# Side-chain changes in an antibody Fv against PCNA

The target was proliferating cell nuclear antigen (PCNA) from environmental samples, possibly a single domain of it.

Target sequence (residues cited without a prefix): MIKLEFSAKTSTSNEWKAVISAITTLVEEATFEATVEGISFRGMDPSHVALIDISWPNSAFEKYDCDSDIKFGVRIDEFSKLIKRAEKKDSIEINISDDNMLLVSIGKNKNTK

Starting Fv (heavy chain H: and light chain L:, each numbered sequentially): VH: EVKLVESGGGLVQPGGSLKLSCATSGFTFEYYAMYWVRQNSEKRLEWVAFISDDGSEKFYADIVKGRFTISRDNAKNTLYLQMSRLKSEDTAMYYCTRDDVNIKQPNKSNPTLDDWGQGTLVTVSA VL: DIQMTQTTSSLSASLGDRVTISCRASQDIKNLLNWYQQKPDGTVKLLIFYTIKQYSGVPSRFSGSGSGTDYSLTISNLEQEDIATYFCQQNYNERFTFGGGTKLEIL

Folding the sequences together gives this model.
């Protein structure tokens, strides 16, 4: 039986759009770390020794459920293409299963749009 | 509201040709890969063709390869299927479908068809 | 290609019942399985993706389960609007395939 180890849902797509915009100029792949306290990313620009530290507290999410510390990696160009599909009012939900499947869902409210 | 509206179906003799169209609205068409899926009289659903968001990649089910051509016009928000050398086995309801945004990382295509048109009927009969 | 089998082609049930529709894959598909509803007028909608995840706007009475080669769709508290044919679909690879469908009728 599949179990979801991590779920995080934003009320809009703006948050993920902002995070991806900040990261896309620096790296081609990013590993995000999720803990009970929130999602974070730390990375370095290969051209200079510069640390990018992005933290996103659990309180910023409409839904946040994290059983234990987990990491998930994405190709930024692919993830950016997904996020571009979302309109500003759309929710973004990330789910990670216990067999390490990353699910990215865009939620549309038919009654509001 | 996402809308997919197929047209161009009809009755055609074996060996004939038809061009199907799918007019889309309510979403940014150029961001989505698109599919044609057909349903025969026995209600079996079968993937027919795929086209990437920018049209640079096209793939076909083996049974239609060489006879069908998928294309898109992103300026007109329209998907096409050119069908040639039609056979009786091609008789089906043809659906235009959109790939969902859900993915399995990395480097995998896992089609999830979240929006379907109403279909257009193609009948190949002597 | 991966064959998807829905052994039950039709099923009758009463309003308020709980029904389960089965789907079997010819190989392990690693939970990459979707469920679709086709209404009598031909309208097709996505219900469940990745075996268990409800698509946006889908009533909670629809749920999915399974692993490996064996998968199920469960519909609780059947309603009149649930009259439809239900299809499973593997998306383990880009050459996706569908089950033959299970037609649900309400007595």
């Amino acid at each position: 039986m599949i179990k979801l180890e991590f779920s995080a849902k934003t009320s809009t797509s703006n948050e993920w759009k902002a995070v991806i915009s900040a990261i896309t100029t620096l790296v081609e792949e990013a590993t995000f770390e999720a803990t009970v306290e929130g999602i974070s990313f730390r990375g370095m620009d290969p051209s200079h020794v510069a640390l990018i530290d992005i933290s996103w507290p659990n309180s910023a999410f409409e839904k946040y459920d994290c059983d234990s510390d987990i990491k998930f990696g994405v190709r930024i160009d692919e993830f950016s293409k997904l996020i571009k599909r979302a309109e500003k009012k759309d929710s973004i939900e990330i789910n990670i299963s216990d067999d390490n499947m990353l699910l990215v869902s865009i939620g549309k409210n038919k009654n509001t749009k | 509201e996402v809308k997919l509206v197929e047209s161009g179906g009809g009755l055609v003799q074996p060996g004939g040709s038809l061009k199907l169209s799918c007019a889309t609205s309510g979403f940014t068409f150029e961001y989505y890969a698109m599919y044609w899926v057909r349903q025969n009289s026995e209600k079996r659903l079968e993937w027919v063709a795929f086209i990437s968001d920018d049209g640079s990649e096209k793939f076909y089910a083996d049974i239609v390869k060489g006879r069908f051509t998928i294309s898109r016009d992103n300026a007109k928000n329209t998907l096409y299927l050119q069908m040639s050398r039609l056979k009786s086995e091609d008789t089906a309801m043809y659906y235009c479908t959109r790939d969902d945004v859900n993915i399995k990382q990395p480097n995998k295509s896992n089609p999830t068809l979240d929006d379907w048109g109403q279909g257009t009927l193609v009948t190949v009969s002597a | 290609d991966i064959q998807m089998t829905q052994t039950t082609s039709s099923l009758s049930a009463s309003l308020g019942d709980r029904v389960t529709i089965s789907c079997r894959a010819s190989q392990d598909i690693k939970n990459l399985l979707n469920w679709y509803q086709q209404k009598p007028d031909g309208t097709v909608k996505l219900l469940i993706f990745y075996t268990i995840k409800q698509y946006s706007g889908v009533p909670s009475r629809f749920s999915g389960s399974g692993s490996g080669t064996d998968y199920s769709l469960t519909i609780s508290n059947l309603e009149q609007e649930d009259i439809a044919t239900y299809f499973c679909q593997q998306n383990y690879n880009e050459r996706f395939t569908f089950g033959g469908g299970t037609k649900l009728e309400i007595l």

Every structure and outcome here is a computed prediction, and none was measured.

## L:Tyr50→Ile

The first candidate carried L:Tyr50→Ile in CDR-L2. The tyrosine had packed against the target's Ile2, Ser97, Met101 and Leu103 and hydrogen-bonded to Ser97 and Asp99.

It was far inferior by the score, so the starting Fv remained the working design. No reliable pose emerged. Isoleucine keeps hydrophobic character but lacks the broad ring and hydroxyl, which probably served this partly polar patch together.

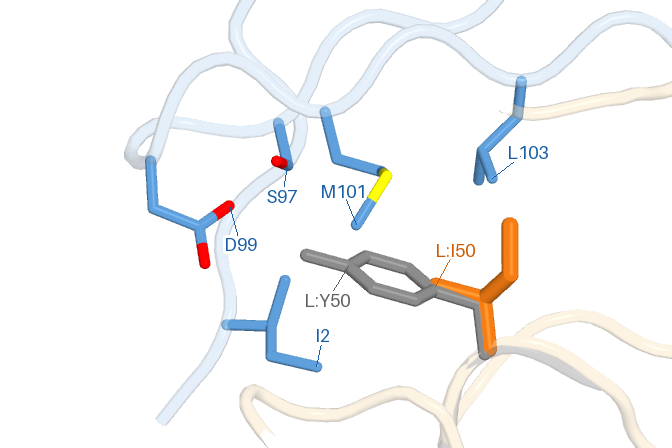
L:Tyr50→Ile is laid onto the earlier pose near Ile2, Asp99, Met101 and Leu103, with the old side chain gray, the new one orange and the target blue. Only one of the repeated predictions is pictured each time, with dashes for its possible hydrogen bonds; a bond that most other predictions lack is treated as absent in the text.

## H:Asp99→Pro and L:Tyr50→Arg

H:Asp99→Pro altered a CDR-H3 residue that grazed Arg85, while L:Tyr50→Arg replaced the same tyrosine.

By the score, this pair was far inferior and was dropped. The complex could not be placed with confidence. Arginine may substitute poorly for a ring on hydrophobic residues, and proline may distort the loop, but their effects could not be separated.

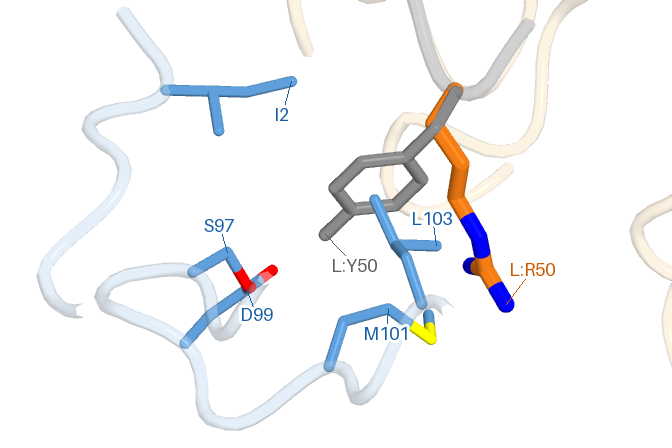
L:Tyr50→Arg is overlaid on the earlier pose beside Ile2, Ser97, Asp99, Met101 and Leu103.

## L:Asn31→His

In CDR-L1, L:Asn31→His replaced a residue that rested against Ile2.

The candidate was superior by the score and became the working design. Histidine kept that contact and added a hydrogen bond to the target's Asp99. Elsewhere, L:Phe49 now packed on Leu103 and L:Ile52 on Lys3. An imidazole ring can both pack and donate a hydrogen bond, which plausibly suits a spot between a hydrophobe and a carboxylate.

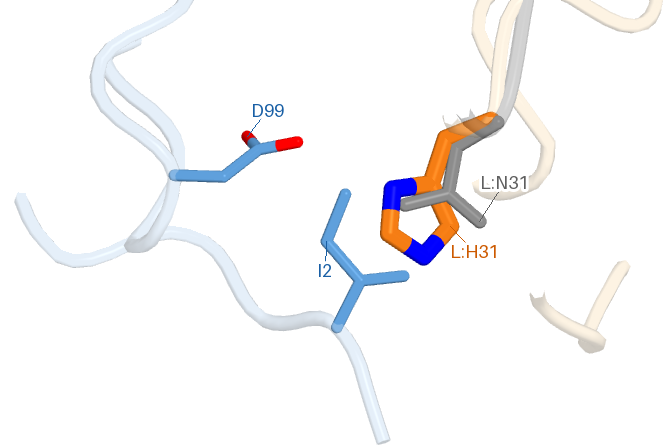
L:Asn31→His is shown with Ile2 and Asp99.

## H:Tyr31→Ile and H:Val101→Lys

This candidate combined H:Tyr31→Ile with H:Val101→Lys. The tyrosine lay against the helical Lys84 and Arg85, its backbone hydrogen-bonded to Arg85. The valine only brushed Leu82, Arg85 and Val104.

The working design stayed, as the pair proved far inferior by the score. There was no trustworthy pose to inspect. Losing the ring, bringing a positive charge near Arg85, or both could have been responsible.

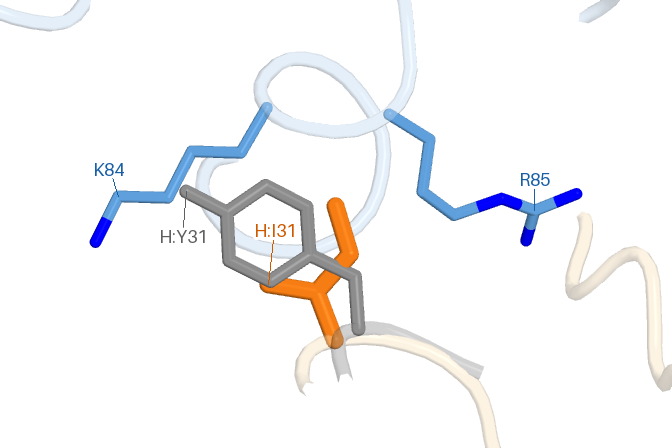
H:Tyr31→Ile appears beside Lys84 and Arg85.

## H:Asp100→Ile and H:Gln105→Asn

Both H:Asp100→Ile and H:Gln105→Asn fell in CDR-H3, where the aspartate had slight contact with Arg85 and the glutamine with Met101.

The result was far inferior by the score, and neither change was kept. The pose was uncertain, and such faint original contacts explain little. The aspartate may have supported the loop's shape or complemented the basic helix.

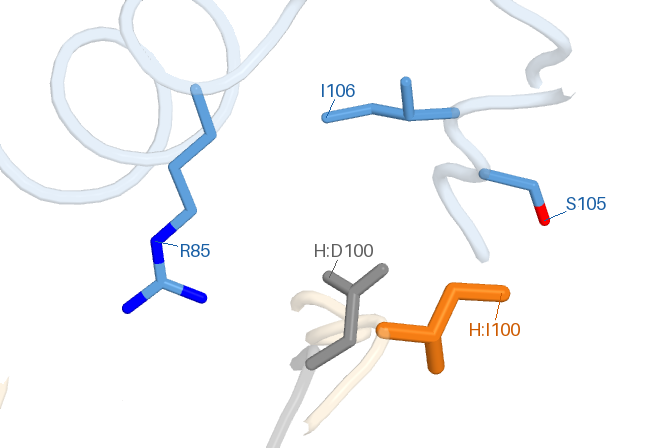
H:Asp100→Ile is drawn with Arg85, Ser105 and Ile106.

## H:Arg98→Lys and H:Asp100→Leu

H:Arg98→Lys changed a residue at the fringe of Lys108, and H:Asp100→Leu replaced the aspartate near Arg85.

Far inferior by the score, this candidate was also set aside. It gave no dependable pose. Both candidates with a hydrophobe at H:100 had fared badly, which pointed toward the aspartate, although each carried a second change.

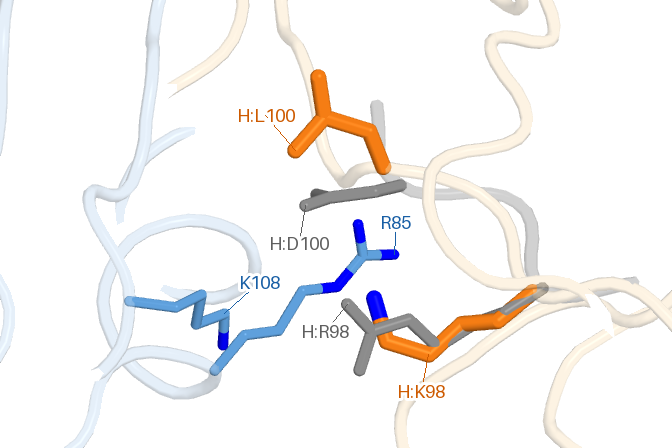
H:Arg98→Lys and H:Asp100→Leu are superimposed on the earlier pose with Arg85 and Lys108.

## H:Gly26→Arg and H:Ile103→Val

Next came H:Gly26→Arg, at a position just reaching Glu87, and H:Ile103→Val, whose isoleucine packed on Met101 and Leu103.

The candidate was about level by the score, leaving the working design in place. Arginine still only skimmed Glu87, forming no salt bridge, while the shorter valine lightly touched Met101, Leu102 and Leu103. Either neither change mattered much or their effects cancelled.

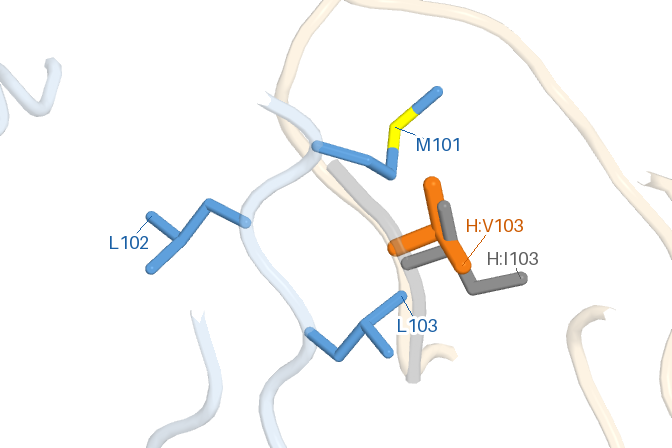
H:Ile103→Val is shown against Met101, Leu102 and Leu103.

## L:Phe49→Tyr

L:Phe49→Tyr added a hydroxyl to a framework ring that packed on Leu103.

By the score it was far inferior, and the phenylalanine stayed. Tyrosine hydrogen-bonded to Ser105 but no longer packed on Leu103. Accommodating the hydroxyl may have displaced the ring or cost more in desolvation than the bond repaid, though the contacts hardly explain so large a drop.

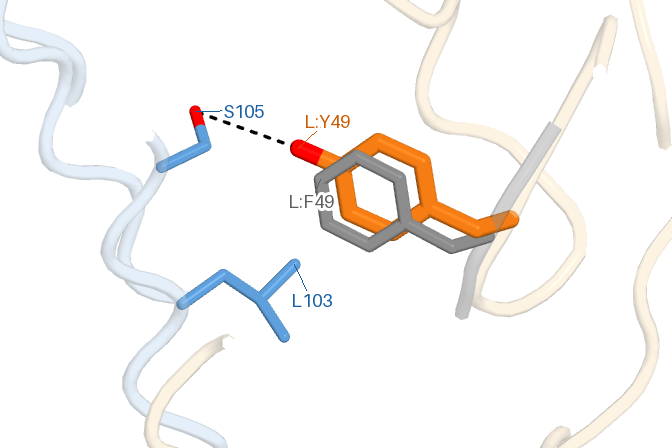
L:Phe49→Tyr is pictured with Leu103 and Ser105.

## H:Gln105→Leu

H:Gln105→Leu put a hydrophobe where glutamine had grazed Met101.

The score showed little difference, so the change was not adopted. Leucine packed on Phe72 and Leu102. Meanwhile, L:Phe49 lost its packing on Leu103, and L:Lys53 was no longer close to the like-charged Lys63. Gains and losses across the interface may have balanced.

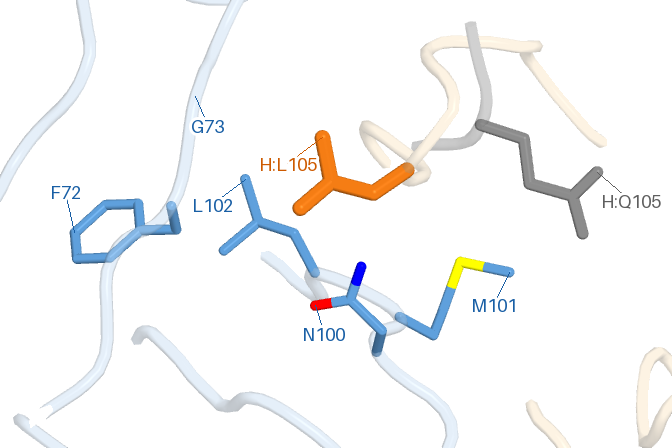
H:Gln105→Leu is drawn among Phe72, Met101 and Leu102.

## L:Lys53→Gln

L:Lys53→Gln neutralized a CDR-L2 residue that formed a salt bridge with Glu93, packed on Asn95 and sat near the target's Lys63.

This candidate was inferior by the score and went no further. Glutamine packed on Asn95 and hydrogen-bonded to it, but the salt bridge was gone. That charge pair was apparently worth more than the new bond and any relief from repulsion by Lys63.

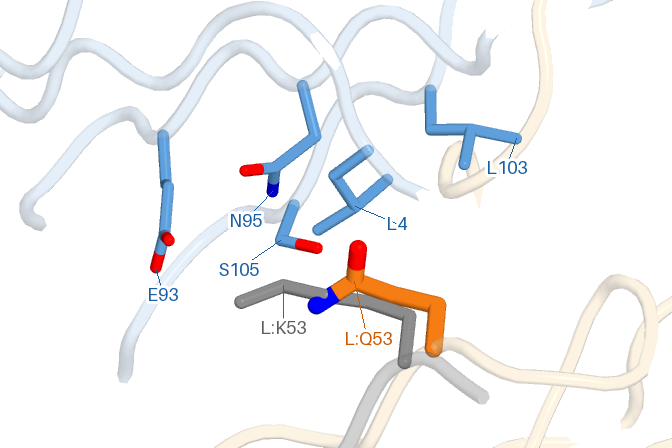
L:Lys53→Gln is shown near Glu93 and Asn95.

## L:Lys53→Tyr and L:Ser56→Trp

L:Lys53→Tyr replaced the lysine paired with Glu93, and L:Ser56→Trp enlarged a residue in marginal contact with Gly107 and Lys108.

The pair came out inferior by the score and was discarded. Tyrosine packed on Leu4, Asn95 and Leu103, while tryptophan lay on Gly107 and Lys108 and hydrogen-bonded to the latter's backbone. Contacts also shifted elsewhere: H:Asp53 gained a salt bridge with Arg85, but H:Tyr32, L:Tyr50 and L:Ile52 each lost some packing. Losing the Glu93 bridge was a likely contributor, as with glutamine, though tryptophan's share was unknown.

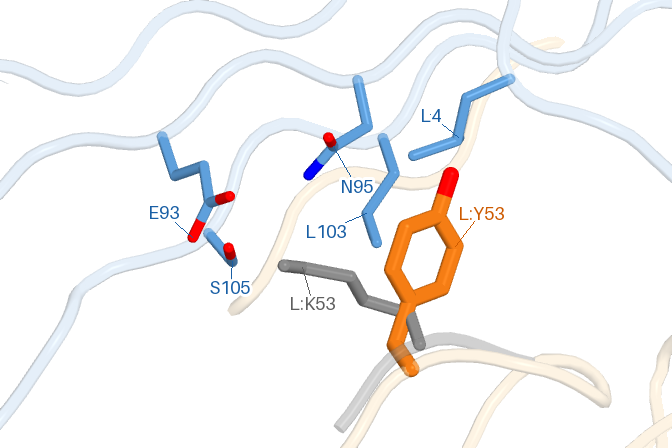
L:Lys53→Tyr appears with Leu4, Glu93, Asn95 and Leu103.

## H:Asn102→Val and H:Gln105→Phe

H:Asn102→Val and H:Gln105→Phe made two polar CDR-H3 residues hydrophobic. The asparagine had lightly touched Val104 and Ser105, and the glutamine Met101.

Superior by the score, this candidate became the working design. Valine packed on Leu103, and phenylalanine on Val74, Phe79 and Leu102. Covering these nonpolar residues probably helped. Since leucine alone at H:105 had made little difference, the gain could have come from the larger ring, the valine or both.

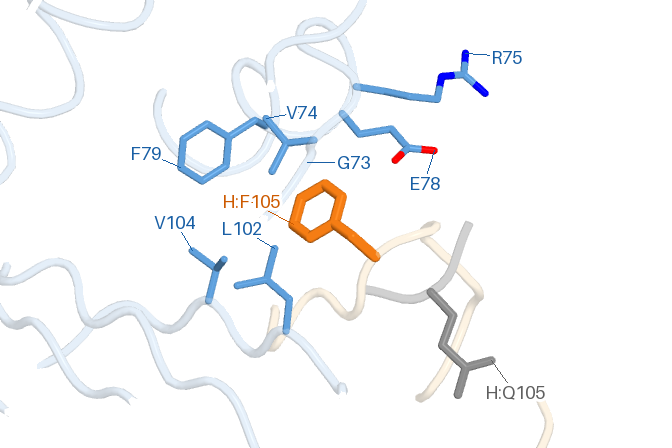
H:Gln105→Phe is shown among Val74, Phe79 and Leu102.

## H:Val101→Gly

H:Val101→Gly removed a side chain in loose contact with Leu82, Arg85, Val104, Ser105 and Ile106.

The two designs were comparable by the score, and valine was retained. Glycine still brushed Leu82, Arg85 and Val104. Elsewhere, H:Ile103 packed on Glu78, H:Phe105 formed a backbone hydrogen bond with Leu102, and L:Tyr50 bonded to Ser97. The valine seemed to contribute little that small rearrangements could not replace.

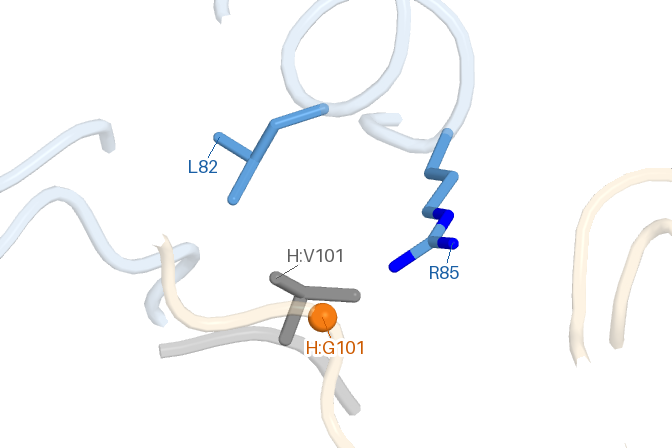
H:Val101→Gly is pictured with Leu82 and Arg85.

## H:Tyr32→Phe and H:Ile103→Met

H:Tyr32→Phe took the hydroxyl from a ring resting on Arg85. H:Ile103→Met replaced a residue that now packed on Leu82 and shared a backbone hydrogen bond with Val104.

This candidate was superior by the score, and both changes were carried forward. Phenylalanine stayed on Arg85, methionine only skirted Leu102 and Leu103, and H:Phe105 gained a backbone-to-backbone hydrogen bond with Leu102. The loop may have settled differently, but that bond had also appeared with H:Val101→Gly without benefit, so the contacts left the gain unexplained.

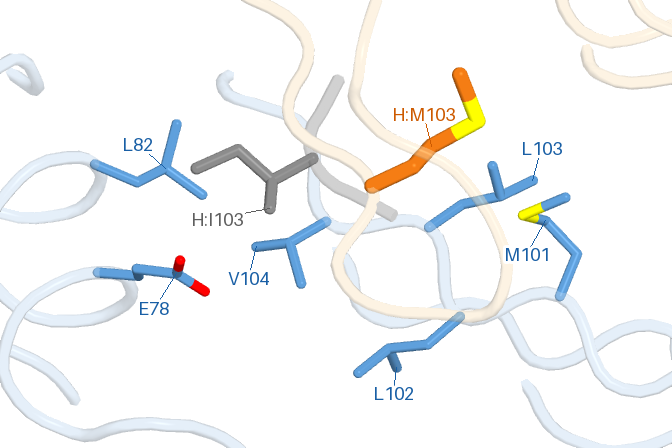
H:Ile103→Met is drawn with Leu82, Leu102, Leu103 and Val104.

## The resulting design

The best design overall combined L:Asn31→His, H:Asn102→Val, H:Gln105→Phe, H:Tyr32→Phe and H:Ile103→Met. It was far superior to the start by the score, and its interface was predicted with confidence.

Final sequence: VH: EVKLVESGGGLVQPGGSLKLSCATSGFTFEYFAMYWVRQNSEKRLEWVAFISDDGSEKFYADIVKGRFTISRDNAKNTLYLQMSRLKSEDTAMYYCTRDDVVMKFPNKSNPTLDDWGQGTLVTVSA VL: DIQMTQTTSSLSASLGDRVTISCRASQDIKHLLNWYQQKPDGTVKLLIFYTIKQYSGVPSRFSGSGSGTDYSLTISNLEQEDIATYFCQQNYNERFTFGGGTKLEIL

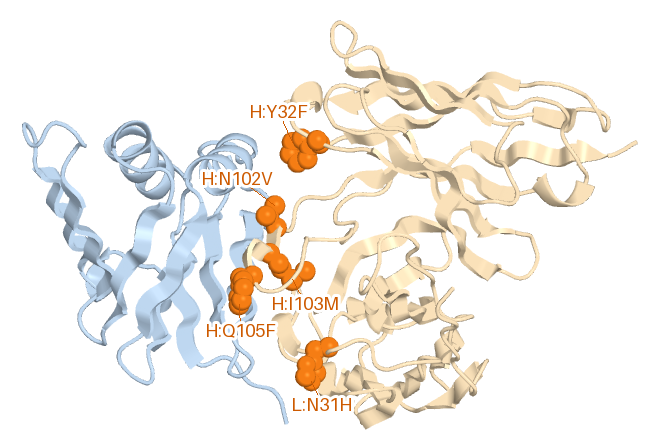
The whole final complex shows the target in pale blue, the binder in pale orange and the side chains that differ from the start as orange spheres.

## What this target wants from a binder

On the light chain, the predictions favored side chains that combine packing with a polar interaction: L:His31 and L:Tyr50 on Ile2 and Asp99, with the tyrosine also covering Met101 and Leu103, and a positive L:Lys53 opposite Glu93. L:Ile52 supplied hydrophobic packing on Ile2, Lys3 and Leu4.

On the heavy chain, the favored design held aromatic rings at H:31 and H:32 against Arg85. It also had hydrophobic residues at H:102, H:103 and H:105, with the H:Phe105 backbone bonded to Leu102. These CDR-H3 changes arrived in pairs and their side-chain contacts shifted between models, so their individual roles remained uncertain.

The predictions argued against isoleucine at L:50, a hydroxyl on L:Phe49 and a neutral residue at L:53. Less certainly, they disfavored hydrophobes at H:100 and the pairing of H:Ile31 with H:Lys101. Extra contacts alone did not ensure better predicted binding, particularly when an existing interaction was given up for them.